Side chain edits in a minibinder for ribosomal protein uL22

The starting design is a helical minibinder of 82 residues, resting mainly by its third and fourth helices on large ribosomal subunit protein uL22 from Acetivibrio thermocellus. All structures and binding outcomes here are computed predictions, not laboratory measurements.

Target sequence: MLTKREKKELGIGKDQGKAILRYARISPRKVRIVLDLIKGKDIDEAYAILRYTPKAASSILFKLLKSAEANATNNNGLNRDNLYVAEAYADQGPTLKRILPRARGSADRIRKRTSHITLVVKERS

Starting binder: GWRALLEIYAKQAESPEEARLAFEQVERLRSIGFSDEELQELIEEFYVDAGDEFSMFVINLSNLVEAAEEAAEEAAEKEENQ

The two are predicted to dock like this:
Amino acid sequence: MLTKREKKELGIGKDQGKAILRYARISPRKVRIVLDLIKGKDIDEAYAILRYTPKAASSILFKLLKSAEANATNNNGLNRDNLYVAEAYADQGPTLKRILPRARGSADRIRKRTSHITLVVKERS
Amino acid sequence: GWRALLEIYAKQAESPEEARLAFEQVERLRSIGFSDEELQELIEEFYVDAGDEFSMFVINLSNLVEAAEEAAEEAAEKEENQ
């Protein structure tokens, strides 16, 4: 299905599943409240928490967790039954500076919208 | 180029509309001033960041387009006010 090059570009063969939401429009403070609820939980418990937590961040984090799970199982061959949320954090990164054309704006202005949210799932040992 | 790469990724789209949205978002970045090489690198990086999931990839693209268009609009306002 995927070539060796495509597998390498997609990170296949790692001991984790990872997905990053870029340029989220939700404040890091609000997102971290929800992230703290799911850190360390088995993924089925994390999904339940997200489904029943009535916060703006919950729906997008549910989708992000789905993506991290798919990365772990479909791409990296991990066992879904053992997955837990190993990392869950919101950060600001300088990634946009690398990709914005200089003439169109600055990375500093876009930083107000550069909340990046990372979920990592791993198998329990 | 970037169009061929995006066509490959778009095979995972849940609907034709989702695939069209992805192409629209990349064209909006192109009109802002992104080069074809920049678009290829961005598509590759954002797909990996999304965990190889097309819907999350389109969400990330859309977020970037909104941010970039807002930045461009702010820059134009500063020029008018000078």

The binder's Asp49, Asn60 and Asn63 hydrogen-bond to the target's backbone at Ile20 and Arg22. Nearby, binder Met56 and Ile59 lie against a target helix, while binder Phe46 and Leu64 both touch target Tyr23 and Ile99. Each round edits the parent sequence, meaning the best design so far, and is compared with it.

Round 1 makes L42I in helix 3, and the edit is predicted to be deleterious. Binder Leu42 only grazes target Ile99, and isoleucine has no lasting contact. Branching next to the backbone may suit the helix less well, and binder Ile59 and Leu64 also lose some packing. The parent sequence stays.

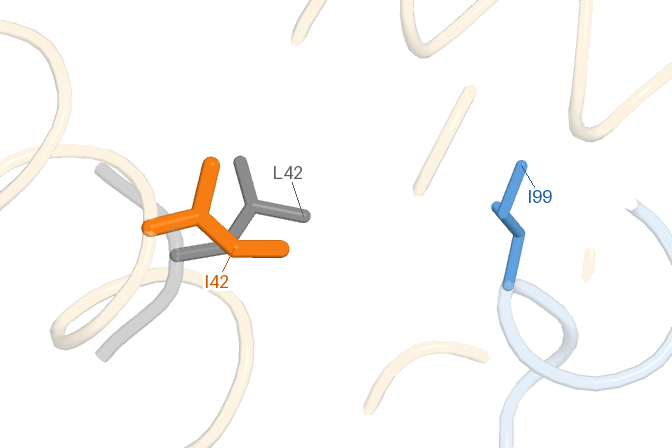
L42I beside target Ile99, with the old side chain in gray, the new one in orange and the target in blue. Throughout, dashed lines are the polar contacts of just the one model drawn; the text goes by what most predictions agree on, which may be fewer bonds.

Round 2 combines I8R, L42I, E44F and K78E, and comes out ahead in the prediction. In helix 1, the new Arg8 forms a salt bridge with target Glu6 and a hydrogen bond to the backbone of target Met1. In helix 3, Phe44 lies against target Arg5, Glu6 and Glu9. Neither position had a steady contact before, and binder positions 42 and 78 have none afterward. The added grip on the target's N-terminus is a plausible cause, though no edit can be credited alone. All four carry forward.

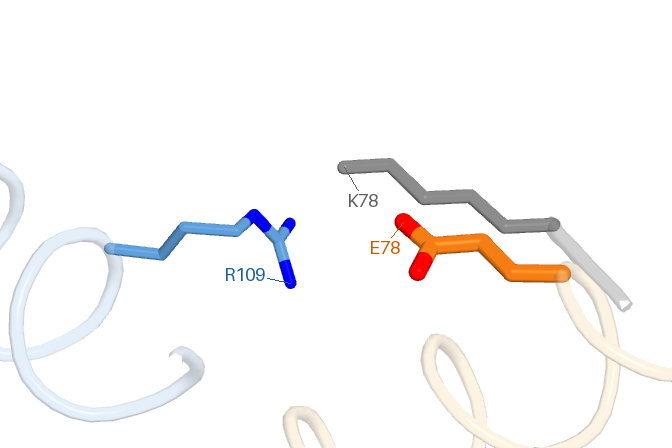
K78E, shown with target Arg109.

Round 3 tries M56L in helix 4, which is predicted to be neutral. Methionine reaches target Lys63, Leu64 and Ser67, while the shorter leucine keeps only Leu64. That hydrophobic contact may be enough. Met56 remains in the parent sequence.

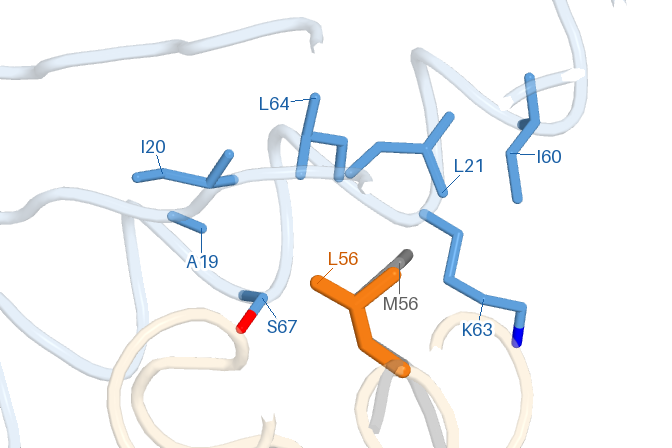
M56L, with target residues including Lys63, Leu64 and Ser67.

Round 4 pairs D52G with S55E and is expected to enhance affinity slightly. Binder Asp52, in a loop, rests on target Leu10, which glycine hardly reaches. In helix 4, Glu55 forms a salt bridge with target Lys63, where serine had no regular partner. Either the new charge pair or the removal of an acid from beside a hydrophobic residue could help. Both edits are kept.

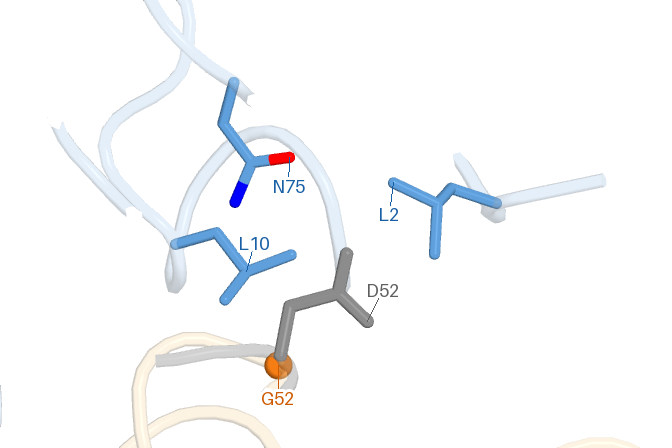
D52G, with target Leu2, Leu10 and Asn75.

In round 5, F44E is predicted to destabilize the complex. The binder's ring spans target Arg5, Glu6 and Glu9. Glutamate pairs with Arg5, but gives up the Glu9 contact and puts a negative charge close to Glu6. Repulsion probably offsets the new salt bridge, and the edit is dropped.

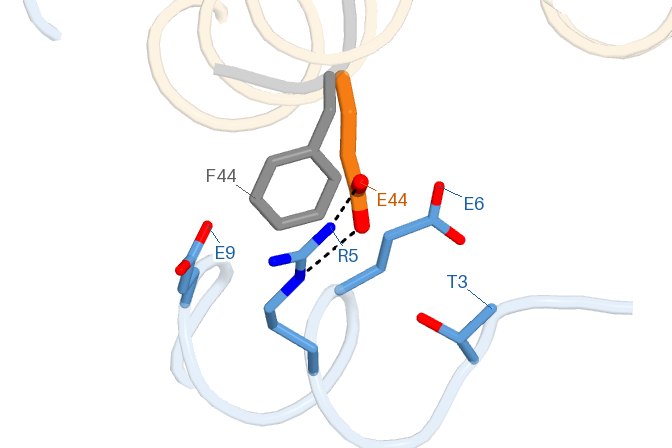
F44E, with target Thr3, Arg5, Glu6 and Glu9.

Round 6 applies M56L to the current parent sequence, and predicted binding is about unchanged. Leucine holds on to target Leu64 and trades target Lys63 for Ser67. This patch seems to accept either hydrophobic side chain, and methionine stays.

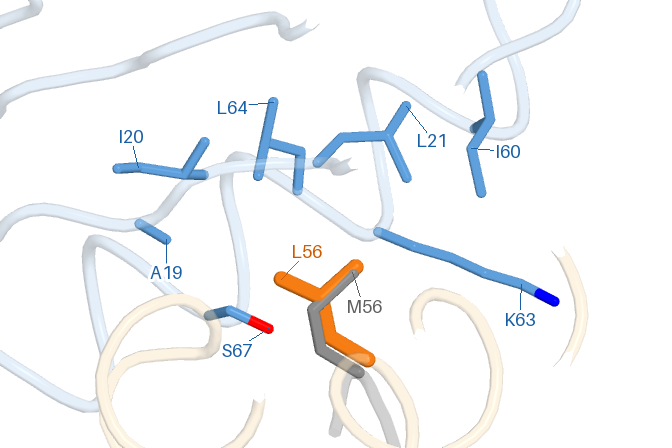
M56L, with target Ile60, Lys63, Leu64 and Ser67 among the residues drawn.

Round 7 makes F44Y, and the variant is predicted to bind far worse. Tyrosine still lies on target Arg5 and Glu6 and adds hydrogen bonds to Arg5 and Glu9, but no longer packs against Glu9. Elsewhere, binder Glu41 loses its salt bridge to target Arg5, and binder Val48 leaves target Leu10. These modest changes do not readily explain so large a drop. Phenylalanine is retained.

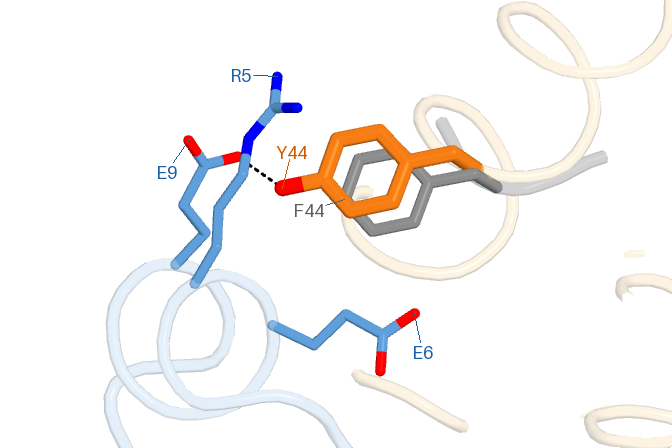
F44Y, with target Arg5, Glu6 and Glu9.

Round 8 brings together L5Y, F34L, E66D and A71H, and comes out behind in the prediction. Binder positions 5 and 66 only brush target Glu6 and Arg25, respectively, before and after. At loop position 34, leucine keeps target Leu100 but loses Ile99. In helix 4, His71 reaches much further than alanine, touching target Leu96, Ala103, Arg104, Ser106 and Ile110 and hydrogen-bonding to the Arg104 backbone. Lost ring packing or the cost of burying a polar histidine might outweigh those gains, but the effects cannot be separated. None of the edits is kept.

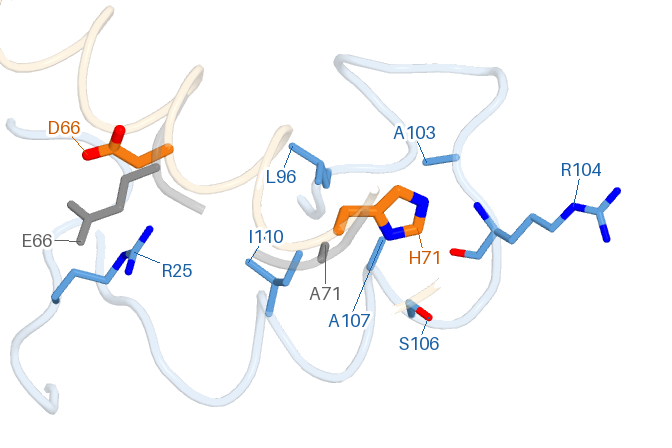
A71H and E66D, with target residues including Arg25, Leu96, Arg104 and Ile110.

Round 9 introduces F44I, A50G, M56L and L64I, a set expected to reduce affinity sharply. Binder Ile44 keeps only target Arg5 of the ring's partners, and binder Ile64 holds target Tyr23 but loses Leu96. Binder Leu56 sits as in round 6, and Gly50 skims the target much as alanine did. Glycine and isoleucine both favor helices less than alanine and leucine do, so weaker helices may compound the thinner packing. The parent sequence stands.

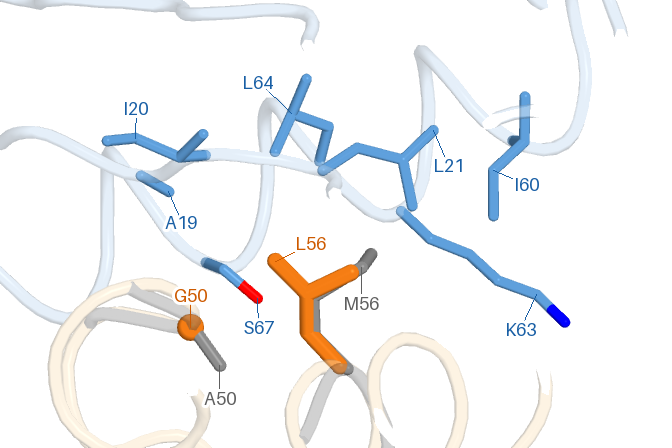
M56L and A50G, with target residues including Ala19, Ile20, Leu64 and Ser67.

Round 10 takes F44I alone, and it is predicted to be neutral. Contact again shrinks from target Arg5, Glu6 and Glu9 to just Arg5, so an aromatic ring appears dispensable. The loss in round 9 therefore probably comes from the other edits or from their combination. Binder Phe44 stays.

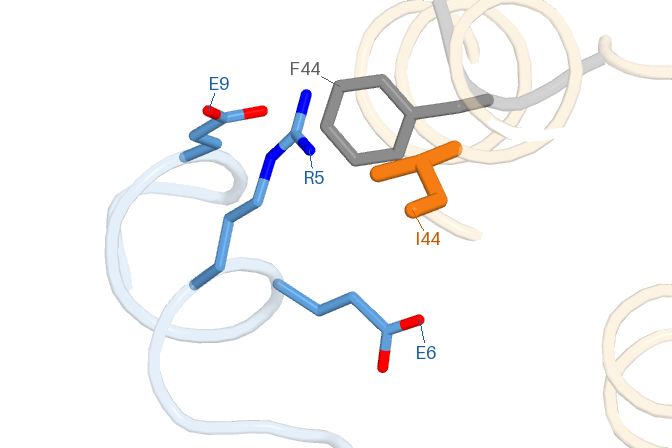
F44I, with target Arg5, Glu6 and Glu9.

Round 11 makes E41A and E74Q, and finishes level in the prediction. Binder Ala41 gives up the salt bridge to target Arg5, while Gln74, in helix 4, exchanges one with target Arg109 for packing against Ile110. Such charge pairs may be worth little in competition with water, or a new one between binder Glu70 and target Lys112 may compensate. Neither edit carries forward.

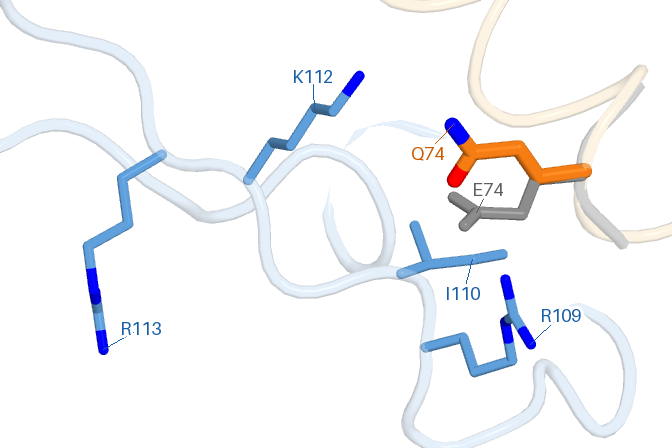
E74Q, with target Arg109, Ile110, Lys112 and Arg113.

In round 12, R8K and V48R leave expected affinity about the same. Binder Lys8 reproduces arginine's bonds to target Met1 and Glu6. Binder Val48 touches target Glu9 and Leu10, whereas arginine there loses Leu10 and forms a salt bridge with Glu9. It also sits near target Arg5 and Arg22, so attraction and repulsion may cancel. The parent sequence is unchanged.

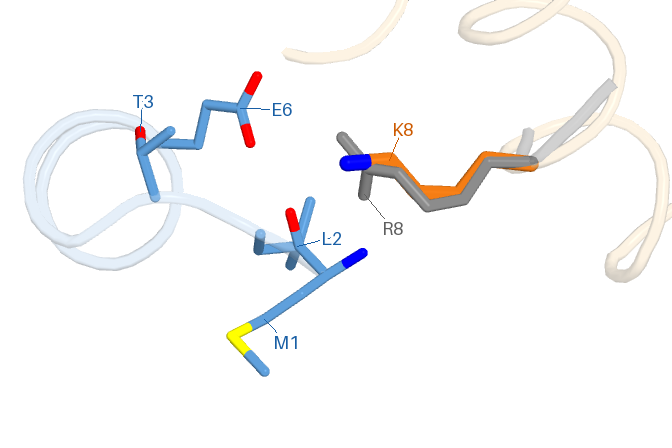
R8K, with target Met1, Leu2, Thr3 and Glu6.

Round 13 tries F46L in helix 3, which is predicted to stabilize the complex. Phenylalanine contacts target Arg22 and Tyr23, and leucine only Arg22. However, binder Asp49 now also packs against target Arg22, and binder Ala71 against target Leu96 and Leu100. The smaller side chain may let the surrounding surfaces settle together. F46L joins the parent sequence.

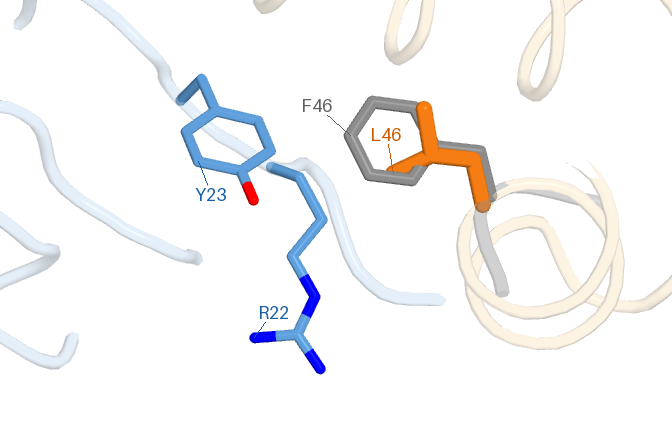
F46L, with target Arg22 and Tyr23.

Round 14 combines G33I, N60E, N63Y and A67W, and is predicted to be strongly deleterious. Binder Asn60 hydrogen-bonds to the backbone of target Ile20 and Arg22, and binder Asn63 to that of Arg22. Their replacements still touch the target, but make none of these bonds. Where glycine and alanine made only glancing contact, binder Ile33 meets target Ile99 and Leu100, and binder Trp67 spreads over a patch including target Tyr23 and Leu96. The binder also shifts position. Lost backbone bonds and added bulk are both plausible causes, and all four edits are dropped.

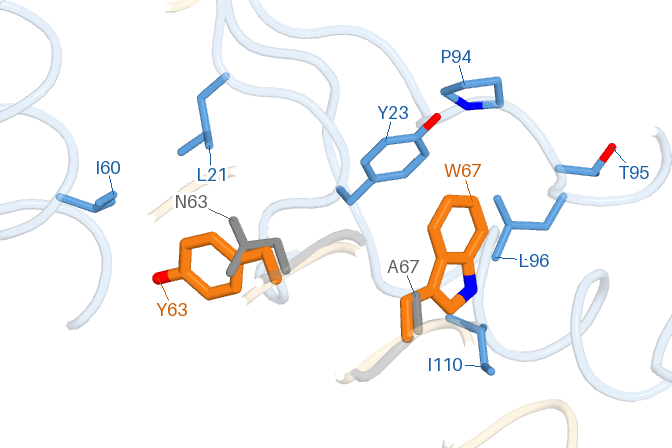
N63Y and A67W, with target residues including Leu21, Tyr23, Ile60 and Leu96.

Round 15 makes F44Y with Leu46 now in the binder, and the edit is predicted to be neutral. Tyrosine preserves the ring's packing against target Arg5, Glu6 and Glu9 and adds hydrogen bonds to Arg5. The contrast with round 7 suggests that tolerance for the hydroxyl depends on how the rest of helix 3 sits. Phenylalanine stays.

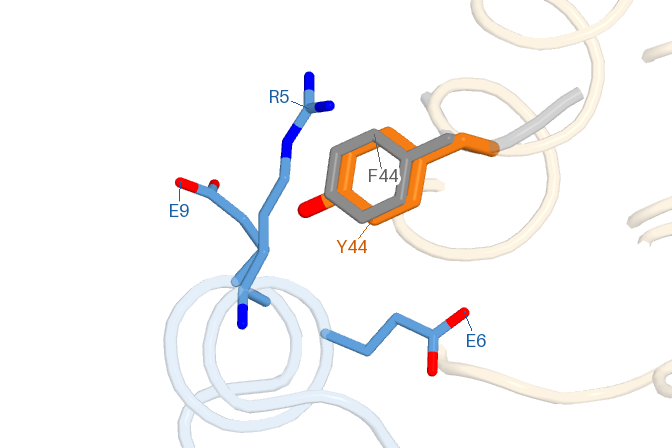
F44Y, shown beside target Arg5, Glu6 and Glu9.

The best design overall comes from round 13. It carries I8R, L42I, E44F, F46L, D52G, S55E and K78E, and is predicted to bind far better than the start.

Final binder: GWRALLERYAKQAESPEEARLAFEQVERLRSIGFSDEELQEIIFELYVDAGGEFEMFVINLSNLVEAAEEAAEEAAEEEENQ

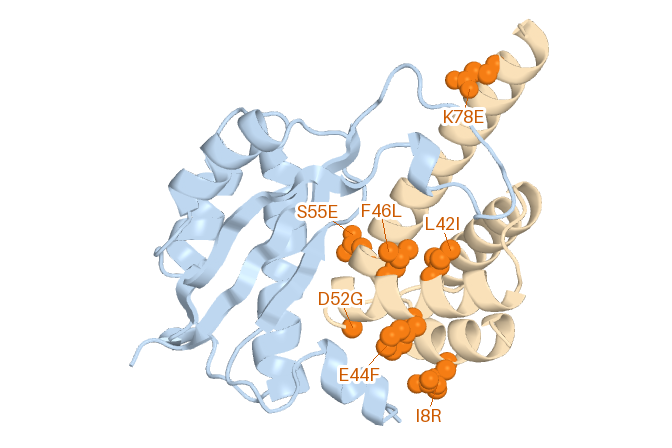
The final complex, with the target in pale blue, the binder in pale orange and side chains that differ from the start as orange spheres.

Against this target, the predictions favor a binder that hydrogen-bonds to the backbone of target Ile20 and Arg22, using the backbone of its own Asp49 and the short amides Asn60 and Asn63. Around that center they favor medium-sized hydrophobic residues on the binder: leucine over phenylalanine at 46, and methionine or leucine at 56. Binder Ile59 and Leu64 add packing against target Ile60 and Tyr23.

At the target's N-terminus, the favored designs offer a positive residue at binder position 8 for target Glu6, and a hydrophobic one at position 44 against target Arg5. Phenylalanine and isoleucine both serve at 44, tyrosine depends on context, and glutamate is disfavored. The salt bridges from binder Glu41 and Glu74 look optional. The predictions argue against L42I on its own and, less certainly because the edits came in groups, against weakening the interface helices or replacing the central asparagines while adding bulk nearby.